Antibody Fv variants against a putative pre-16S rRNA nuclease

The surface this antibody Fv covers consists mainly of strands and a connecting loop near the N-terminus of its target, a putative pre-16S rRNA nuclease from Gammaproteobacteria. Every structure and effect on binding here is computed rather than measured, resting on a prediction model's assessment of the interface.

Target sequence: MSGTYLGFDYGDQRTGVAVGDDITGQARALTTIATGDWAALDRLLQQWRPAALIVGLPLDEDGNEQRITHAARAFAQDLRARQSAPVHEADERYSSRAADDVLRNARASGQMTRRVRKGDRDSHAAQVILAQWLGGA

Starting Fv: VH: EVQLVQSGAEVKKPGSSVKVSCKASGGTFSDLVISWVRQAPGQGLEWMGVIVIPLGNTNYAQKFQGRVTITADESTSTAYMELSSLRSEDTAVYYCARRDFDGTWKQYWGQGTLVTVSS VL: NFMLTQPHSVSESPGKTVTISCTRSSGSIGSDKVQWYQQRPGSAPTTVIYEDNKRPSGVPDRFSGSIDSSSNSASLTISGLKTEDEADYYCQSRLGRKGVLVFGGGTKLTVL

Computed backbone of the complex, before any changes:
Amino acid sequence: MSGTYLGFDYGDQRTGVAVGDDITGQARALTTIATGDWAALDRLLQQWRPAALIVGLPLDEDGNEQRITHAARAFAQDLRARQSAPVHEADERYSSRAADDVLRNARASGQMTRRVRKGDRDSHAAQVILAQWLGGA
Amino acid sequence: EVQLVQSGAEVKKPGSSVKVSCKASGGTFSDLVISWVRQAPGQGLEWMGVIVIPLGNTNYAQKFQGRVTITADESTSTAYMELSSLRSEDTAVYYCARRDFDGTWKQYWGQGTLVTVSS
Amino acid sequence: NFMLTQPHSVSESPGKTVTISCTRSSGSIGSDKVQWYQQRPGSAPTTVIYEDNKRPSGVPDRFSGSIDSSSNSASLTISGLKTEDEADYYCQSRLGRKGVLVFGGGTKLTVL
């Protein structure tokens, strides 16, 4: 019932992953995996045993689907076939910009002193997606 | 046997900080949810915050936001609560309470730590 | 964003039954599980009821918990009162998924 949640920012080459809980309603960036690396994904599922999975849908500014949106839905369907926890699809419009803001604020405050990397944006986008979903539910 | 053992009583001056420890034994520390609750003399129980150990996520009561920090050290199976900018009204017994991160609400309480704030 | 209201004190004779109420100010009492804690003077709280009506191992079956949706309240009932039951009792619920614990104000039980 109460439990752990995984959020995903699907991309063509990399998929950002975040973990969160419904006790605090908070999420944190966890890792970034190569897209299609099901062995890495299975290890995350075994480790965290999520109560649900949340996949961001990268819609355009008008809410229309793009090619990457269809790929994200296919990824969500692959997740449904692979394990028994519910998979939710979440609108992630502007989530990458929100993730950049989170990273910029973390650096300004001294919480992250190292240079921002590509994987940091992917996992922080997943964090934003999951945090918004936990806050709305 | 499930158990929580807290650090000993402390006397602090206004404006200082206190860090109370809560060592867990029995069960698996990385499966725990630990809440911090205080009780001023003659008063009821007041929730301060929570840590979800498996994820490291925390949440704090609005009253204590900015003054309280809850942390955990898995290598010693110990949670900590640090309260800064102490005032005389922070004089209280501070409790930690534990439950499993599995949806159950059976809580076990530490023995309490008296923190006295006086000039 | 809700309160749990308990009577300040209750008293009853040994061998009798007492019921301590815990009334929720807004939202349904049934929305979140209710816990009950016993606190003897000078001691830490201990759980006597969790998840509305379950007893931890070691808690006598004369302690029971219930929910009454018509009065929007939880109740702790102690039958066959003993002098050792004299303590403060707190109900506790939570605010949804925010992890915030909400405690009642506490009830002092005196066994006369």

Binder residues are marked HC (heavy chain) or LC (light chain) and numbered sequentially along each chain; unmarked residues belong to the target. At the start, CDR-H2 lies across the segment from V19 to R28, while CDR-H1, CDR-H3 and CDR-L3 converge on I23. Each variant is made from and compared with the parent, the best design so far.

1. Q: What happens with HC L55Y in CDR-H2 and LC R97N in CDR-L3? A: The variant is far less likely to bind, by the model, and the parent stays. HC L55 rests against V19, G20, D21 and W48, its backbone hydrogen-bonded to R28, while LC R97 meets D22 and A137. The variant cannot be placed reliably, so its contacts are unknown and either change could be responsible.

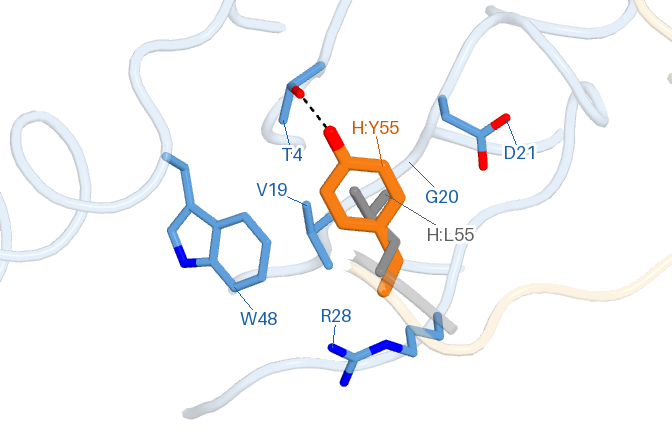
HC L55Y near V19, G20, D21 and W48, with the old side chain gray, the new one orange and target residues blue. Only one of the repeated predictions is pictured each time, with dashes for its possible hydrogen bonds; the text goes by what most predictions agree on, which may be fewer bonds.

2. Q: How does HC L55E/T58H with LC G99V fare? A: It is predicted to impair binding severely and is dropped. In the parent, the backbones of HC T58 and LC G99 hydrogen-bond to Q26 and I23, respectively. No dependable complex emerges for the variant. Replacing the hydrophobic HC L55 with a negative charge beside D21 is a plausible cost, though it is not tested alone.

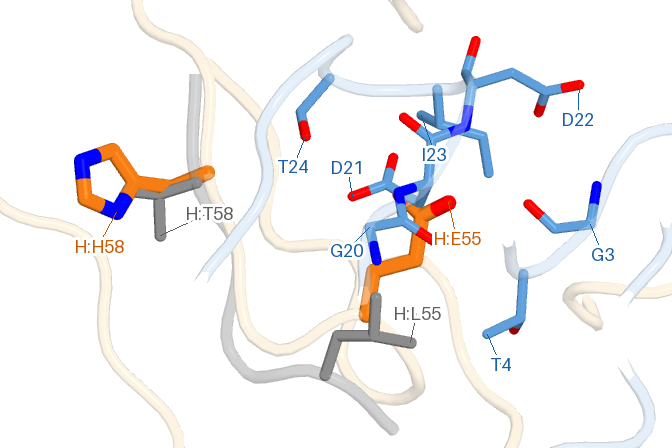
HC L55E/T58H overlaid on the parent's pose, near G20, D21 and T24.

3. Q: What follows from HC V52T/P54I in CDR-H2? A: The pair is predicted to be tolerated, with no clear gain, so the parent remains. Similar in shape to valine, HC T52 still sits against D21 and I23 and adds a hydrogen bond to D21. HC position 54 only grazes W48 with either side chain. Elsewhere, some packing is added and the HC T58 bond to Q26 is lost.

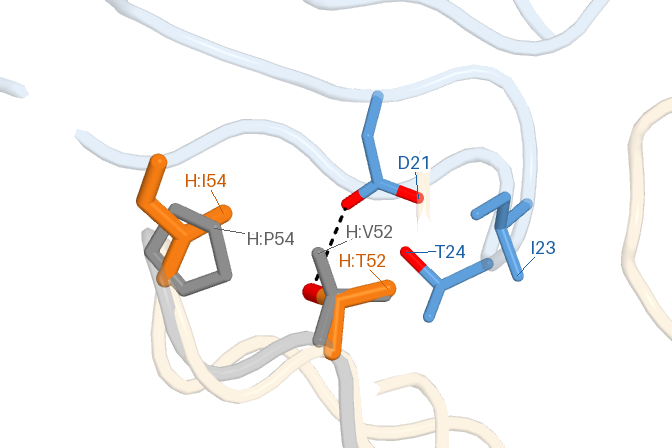
HC V52T/P54I with D21, I23 and T24.

4. Q: What is the effect of HC F101Y in CDR-H3 with LC L101Q in CDR-L3? A: The modelled interaction gets much stronger, and this becomes the parent. HC F101 lies against G3 and I23; tyrosine keeps I23, meets D21 and hydrogen-bonds to both the side chain and backbone of T4. HC N59 also gains a bond to the T24 backbone, while HC T58 loses its bond to Q26. LC position 101 makes no lasting contact either way, so the added hydroxyl is the likelier explanation, although the changes are not separated.

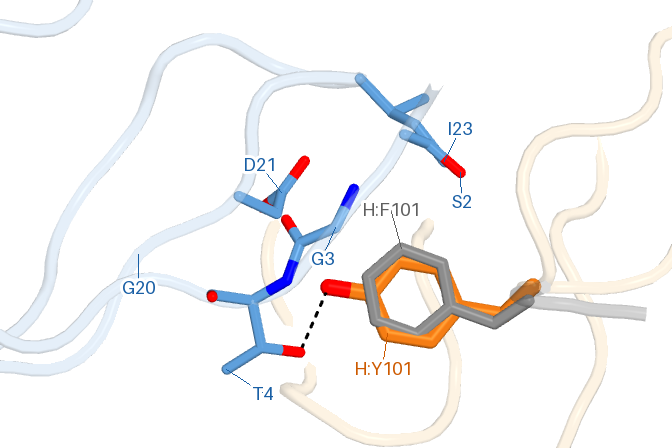
HC F101Y with G3, T4, D21 and I23.

5. Q: How does HC N57Y/N59Y/D102R compare with the parent? A: It underperforms badly in silico and is set aside. HC N57 hydrogen-bonds to D21 and the Q26 backbone, HC N59 bonds to the T24 backbone, and HC D102 merely brushes M1 and S2. The variant has no trustworthy pose, but two aromatic rings may be too bulky where the asparagines lie against T24.

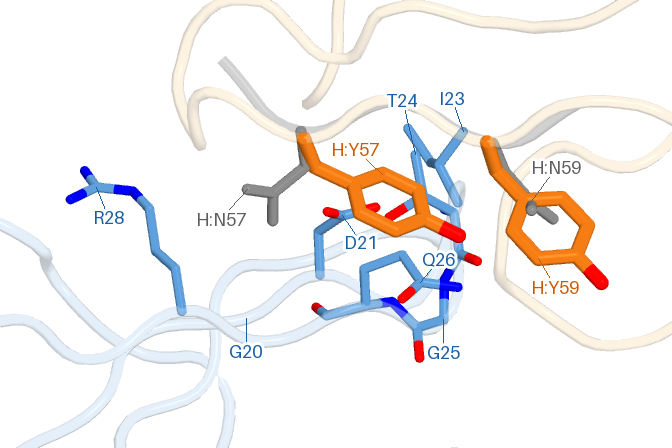
HC N57Y/N59Y overlaid on the parent's pose, near D21, T24 and Q26.

6. Q: What does HC L55Y/T58N/G103D do? A: It is predicted to be very damaging, and the parent stays. HC Y55 retains D21 and W48 and bonds to T4, but gives up leucine's contact with G20 and the backbone bond to R28. HC N57 also loses its bond to the Q26 backbone. HC positions 58 and 103 have little contact before or after, which suggests that the ring fits poorly against the strands.

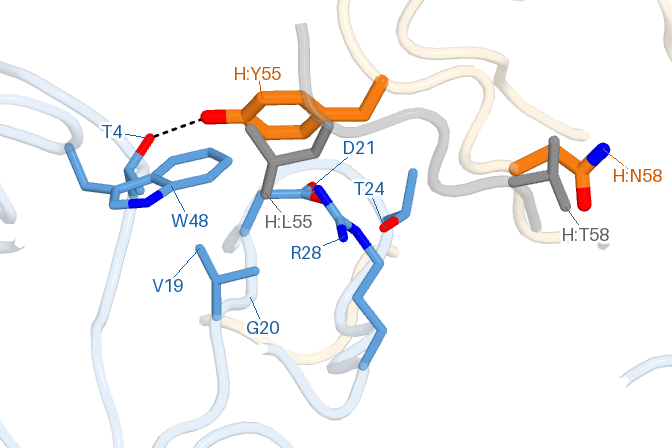
HC L55Y/T58N with T4, G20, D21, R28 and W48.

7. Q: What comes of HC N57L/D102G/G103L? A: This variant outperforms the parent in silico and replaces it. HC L57 gives up asparagine's hydrogen bonds to D21 and Q26, but spreads across G20, T24, Q26, A27 and R28. The two CDR-H3 positions stay at or beyond the fringe of the interface. Broader nonpolar packing on the strands probably outweighs the lost bonds, though the CDR-H3 changes may contribute.

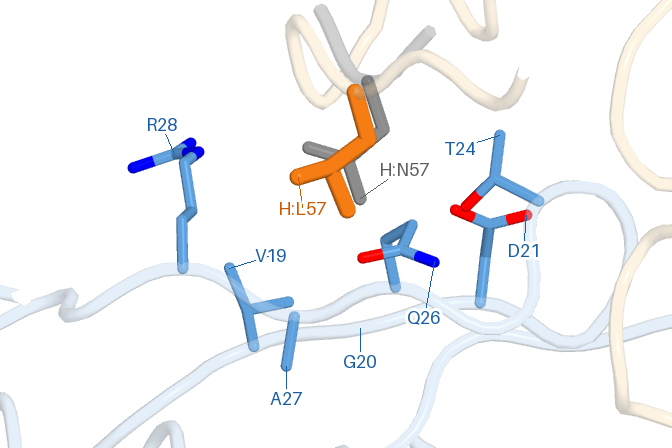
HC N57L with G20, T24, Q26, A27 and R28.

8. Q: How does HC V52I/T58L with LC R97E fare? A: The modelled interaction gets much weaker, so nothing is kept. In the parent, HC V52 nestles among D21, I23 and T24, HC T58 is peripheral, and LC R97 lies along D22, W133, L134 and A137. The variant's placement is uncertain. Glutamate might repel D22, or isoleucine might crowd the target loop.

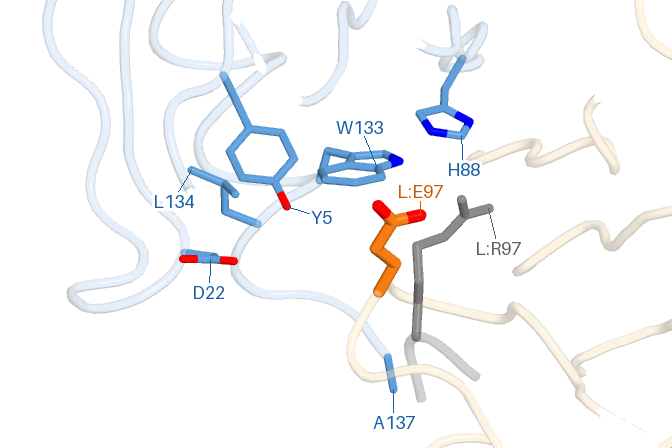
LC R97E with D22, W133, L134 and A137.

9. Q: What happens with LC R97S/G99S in CDR-L3? A: The pair is predicted to impair binding and is not carried forward. LC S99 adds hydrogen bonds to the D22 and G25 backbones and leans on T24, where glycine made only faint contact. However, LC S97 just skims L134 and G135, and LC K98 stops packing against G135. The new bonds apparently do not repay the lost contact with the target's C-terminal end.

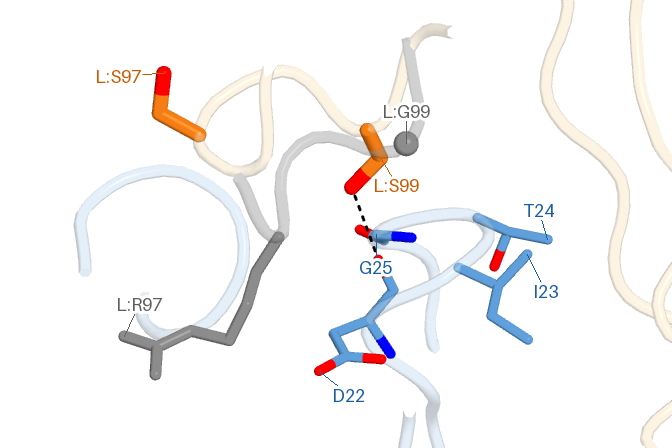
LC R97S/G99S near D22, T24 and G25, with the parent overlaid on the variant's pose.

10. Q: What is the effect of HC N59Y/Y101N/G102V? A: By the model, binding becomes far less likely, and the parent stands. HC N59 hydrogen-bonds to T24 and Q26, while HC Y101 bonds to G3 and T4 and covers D21 and I23. There is no reliable structure for the variant, but asparagine is probably too short to do the ring's job. HC N59Y, shared with variant 5, is also suspect.

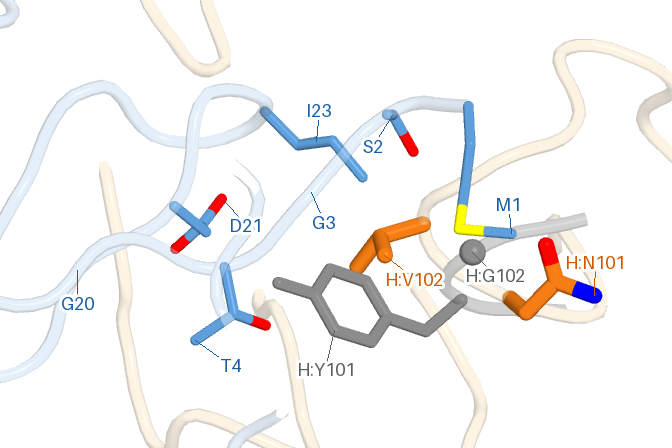
HC Y101N/G102V overlaid on the parent's pose, near G3, T4, D21 and I23.

11. Q: What follows from HC L57I/T58S with LC R97L? A: The variant underperforms by a wide margin in silico and is dropped. HC I57 keeps T24, Q26, A27 and R28 but no longer reaches G20, perhaps because it branches closer to the backbone. HC S58 stays peripheral, LC L97 touches the same residues as arginine, and HC R99 gains contact with I23. These modest differences do not explain so large a loss.

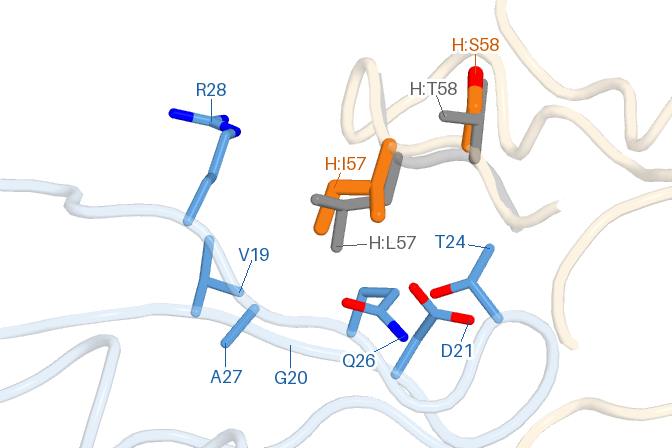
HC L57I/T58S with G20, T24, Q26, A27 and R28.

12. Q: How does HC L55M with LC R97K/K98R compare? A: The combination is predicted to be highly damaging, leaving the parent in place. All three new side chains preserve the old contacts, and LC K97 adds Y5. The losses lie elsewhere: HC V52 leaves D21, and HC Y101 loses its bonds to the G3 and T4 backbones. Even conservative changes may therefore shift how the Fv sits.

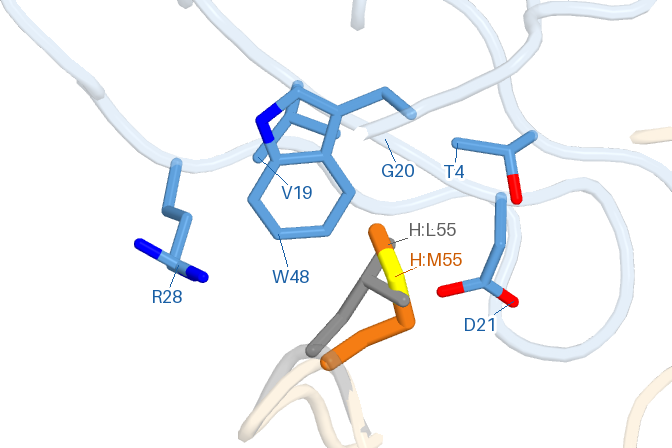
HC L55M with V19, G20, D21, R28 and W48.

13. Q: What does HC V50S/Y101S do? A: It is predicted to impair binding sharply, and neither change is kept. HC V50 touches T24 in the parent, and HC Y101 spans from I23 to T4. The model settles on no convincing arrangement for the variant, but two small polar side chains would probably leave those surfaces uncovered.

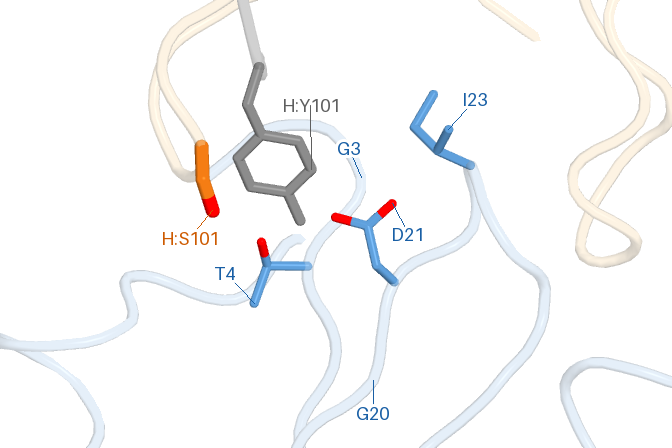
HC Y101S with G3, T4, D21 and I23.

14. Q: What comes of HC G56D/G102T? A: The modelled interaction is essentially unchanged, and the parent is retained. HC position 56 in CDR-H2 has no persistent contact as glycine or aspartate, and HC position 102 in CDR-H3 loses only a glancing touch on S2. Both seem to lie outside the core of the interface.

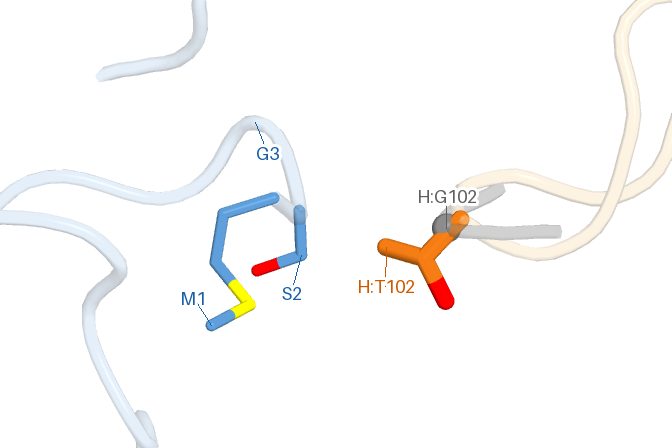
HC G102T with M1, S2 and G3.

15. Q: How does HC R99Y/Y101D with LC K98N fare? A: It underperforms in silico and is set aside. HC D101 holds none of tyrosine's contacts, and LC N98 still touches G135 but loses lysine's bond to its backbone. HC Y99 meets I23 more fully than arginine does, and LC R94 gains a bond to S2, yet these additions appear insufficient to offset the losses.

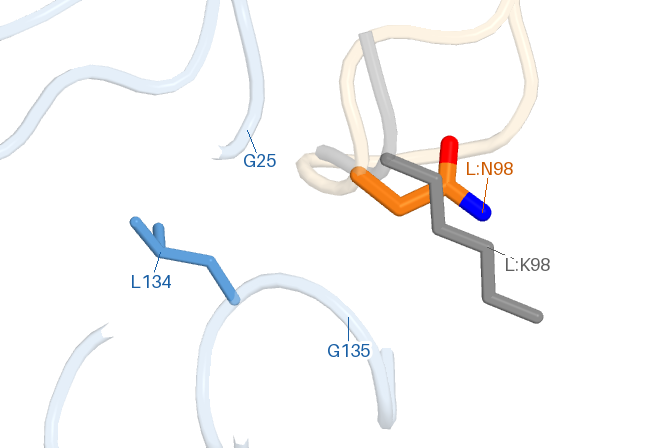
LC K98N with G25, L134 and G135.

16. Q: What happens with HC G102D/K106Y and LC G99F? A: The set is predicted to be advantageous and is carried forward. Where glycine hardly reached the target, LC F99 lies against D22, T24, G25 and L134, bridging the loop and the C-terminal helix. Nearby, HC R99 gains I23 and HC Y101 trades its bond to the T4 backbone for one to S2. LC R94 loses a salt bridge to D22, and LC R97 stops packing there. Neither changed HC residue makes lasting contact, so the new ring probably drives the gain, though it is not tested alone.

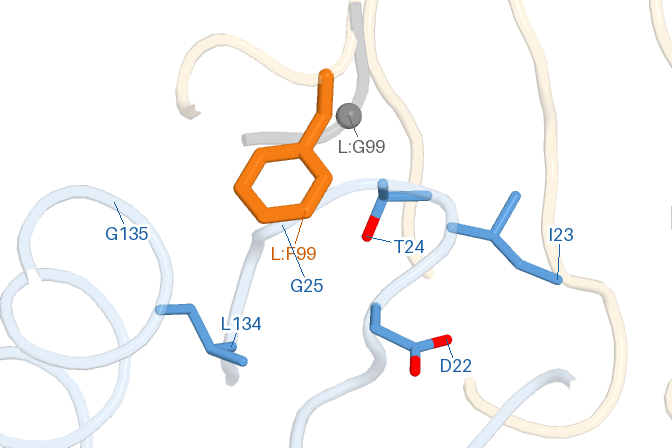
LC G99F with D22, T24, G25 and L134.

Variant 16 is the best overall and far outperforms the start in silico. It carries HC N57L/F101Y/G103L/K106Y and LC G99F/L101Q, with HC position 102 back at its original aspartate.

Final Fv: VH: EVQLVQSGAEVKKPGSSVKVSCKASGGTFSDLVISWVRQAPGQGLEWMGVIVIPLGLTNYAQKFQGRVTITADESTSTAYMELSSLRSEDTAVYYCARRDYDLTWYQYWGQGTLVTVSS VL: NFMLTQPHSVSESPGKTVTISCTRSSGSIGSDKVQWYQQRPGSAPTTVIYEDNKRPSGVPDRFSGSIDSSSNSASLTISGLKTEDEADYYCQSRLGRKFVQVFGGGTKLTVL

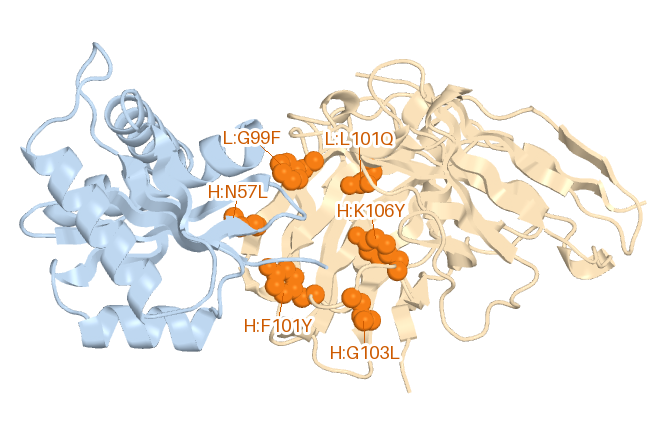
The whole final complex, with the target pale blue, the binder pale orange and side chains that differ from the start as orange spheres.

The predictions favor a binder that surrounds I23 and T24 with nonpolar side chains and adds well-placed hydrogen bonds. Valines at HC 33, 50 and 52 gather around I23, with threonine tolerated at HC 52. Leucines at HC 55 and 57 cover the neighboring strands, and HC N59 bonds to the T24 backbone. Aromatic rings suit two sites: tyrosine at HC 101, touching I23 while bonding to G3 and T4, and phenylalanine at LC 99, reaching L134. HC 56 and 102 allow some variety.

The predictions disfavor variants with small polar residues at HC 101, tyrosine at HC 57 or 59, isoleucine at HC 57, or tyrosine, glutamate or methionine at HC 55. Every variant replacing HC T58 or LC R97 also underperforms in silico, although neither is a main contact in the final complex. Because all these changes come in combinations, blame at any single position remains an inference.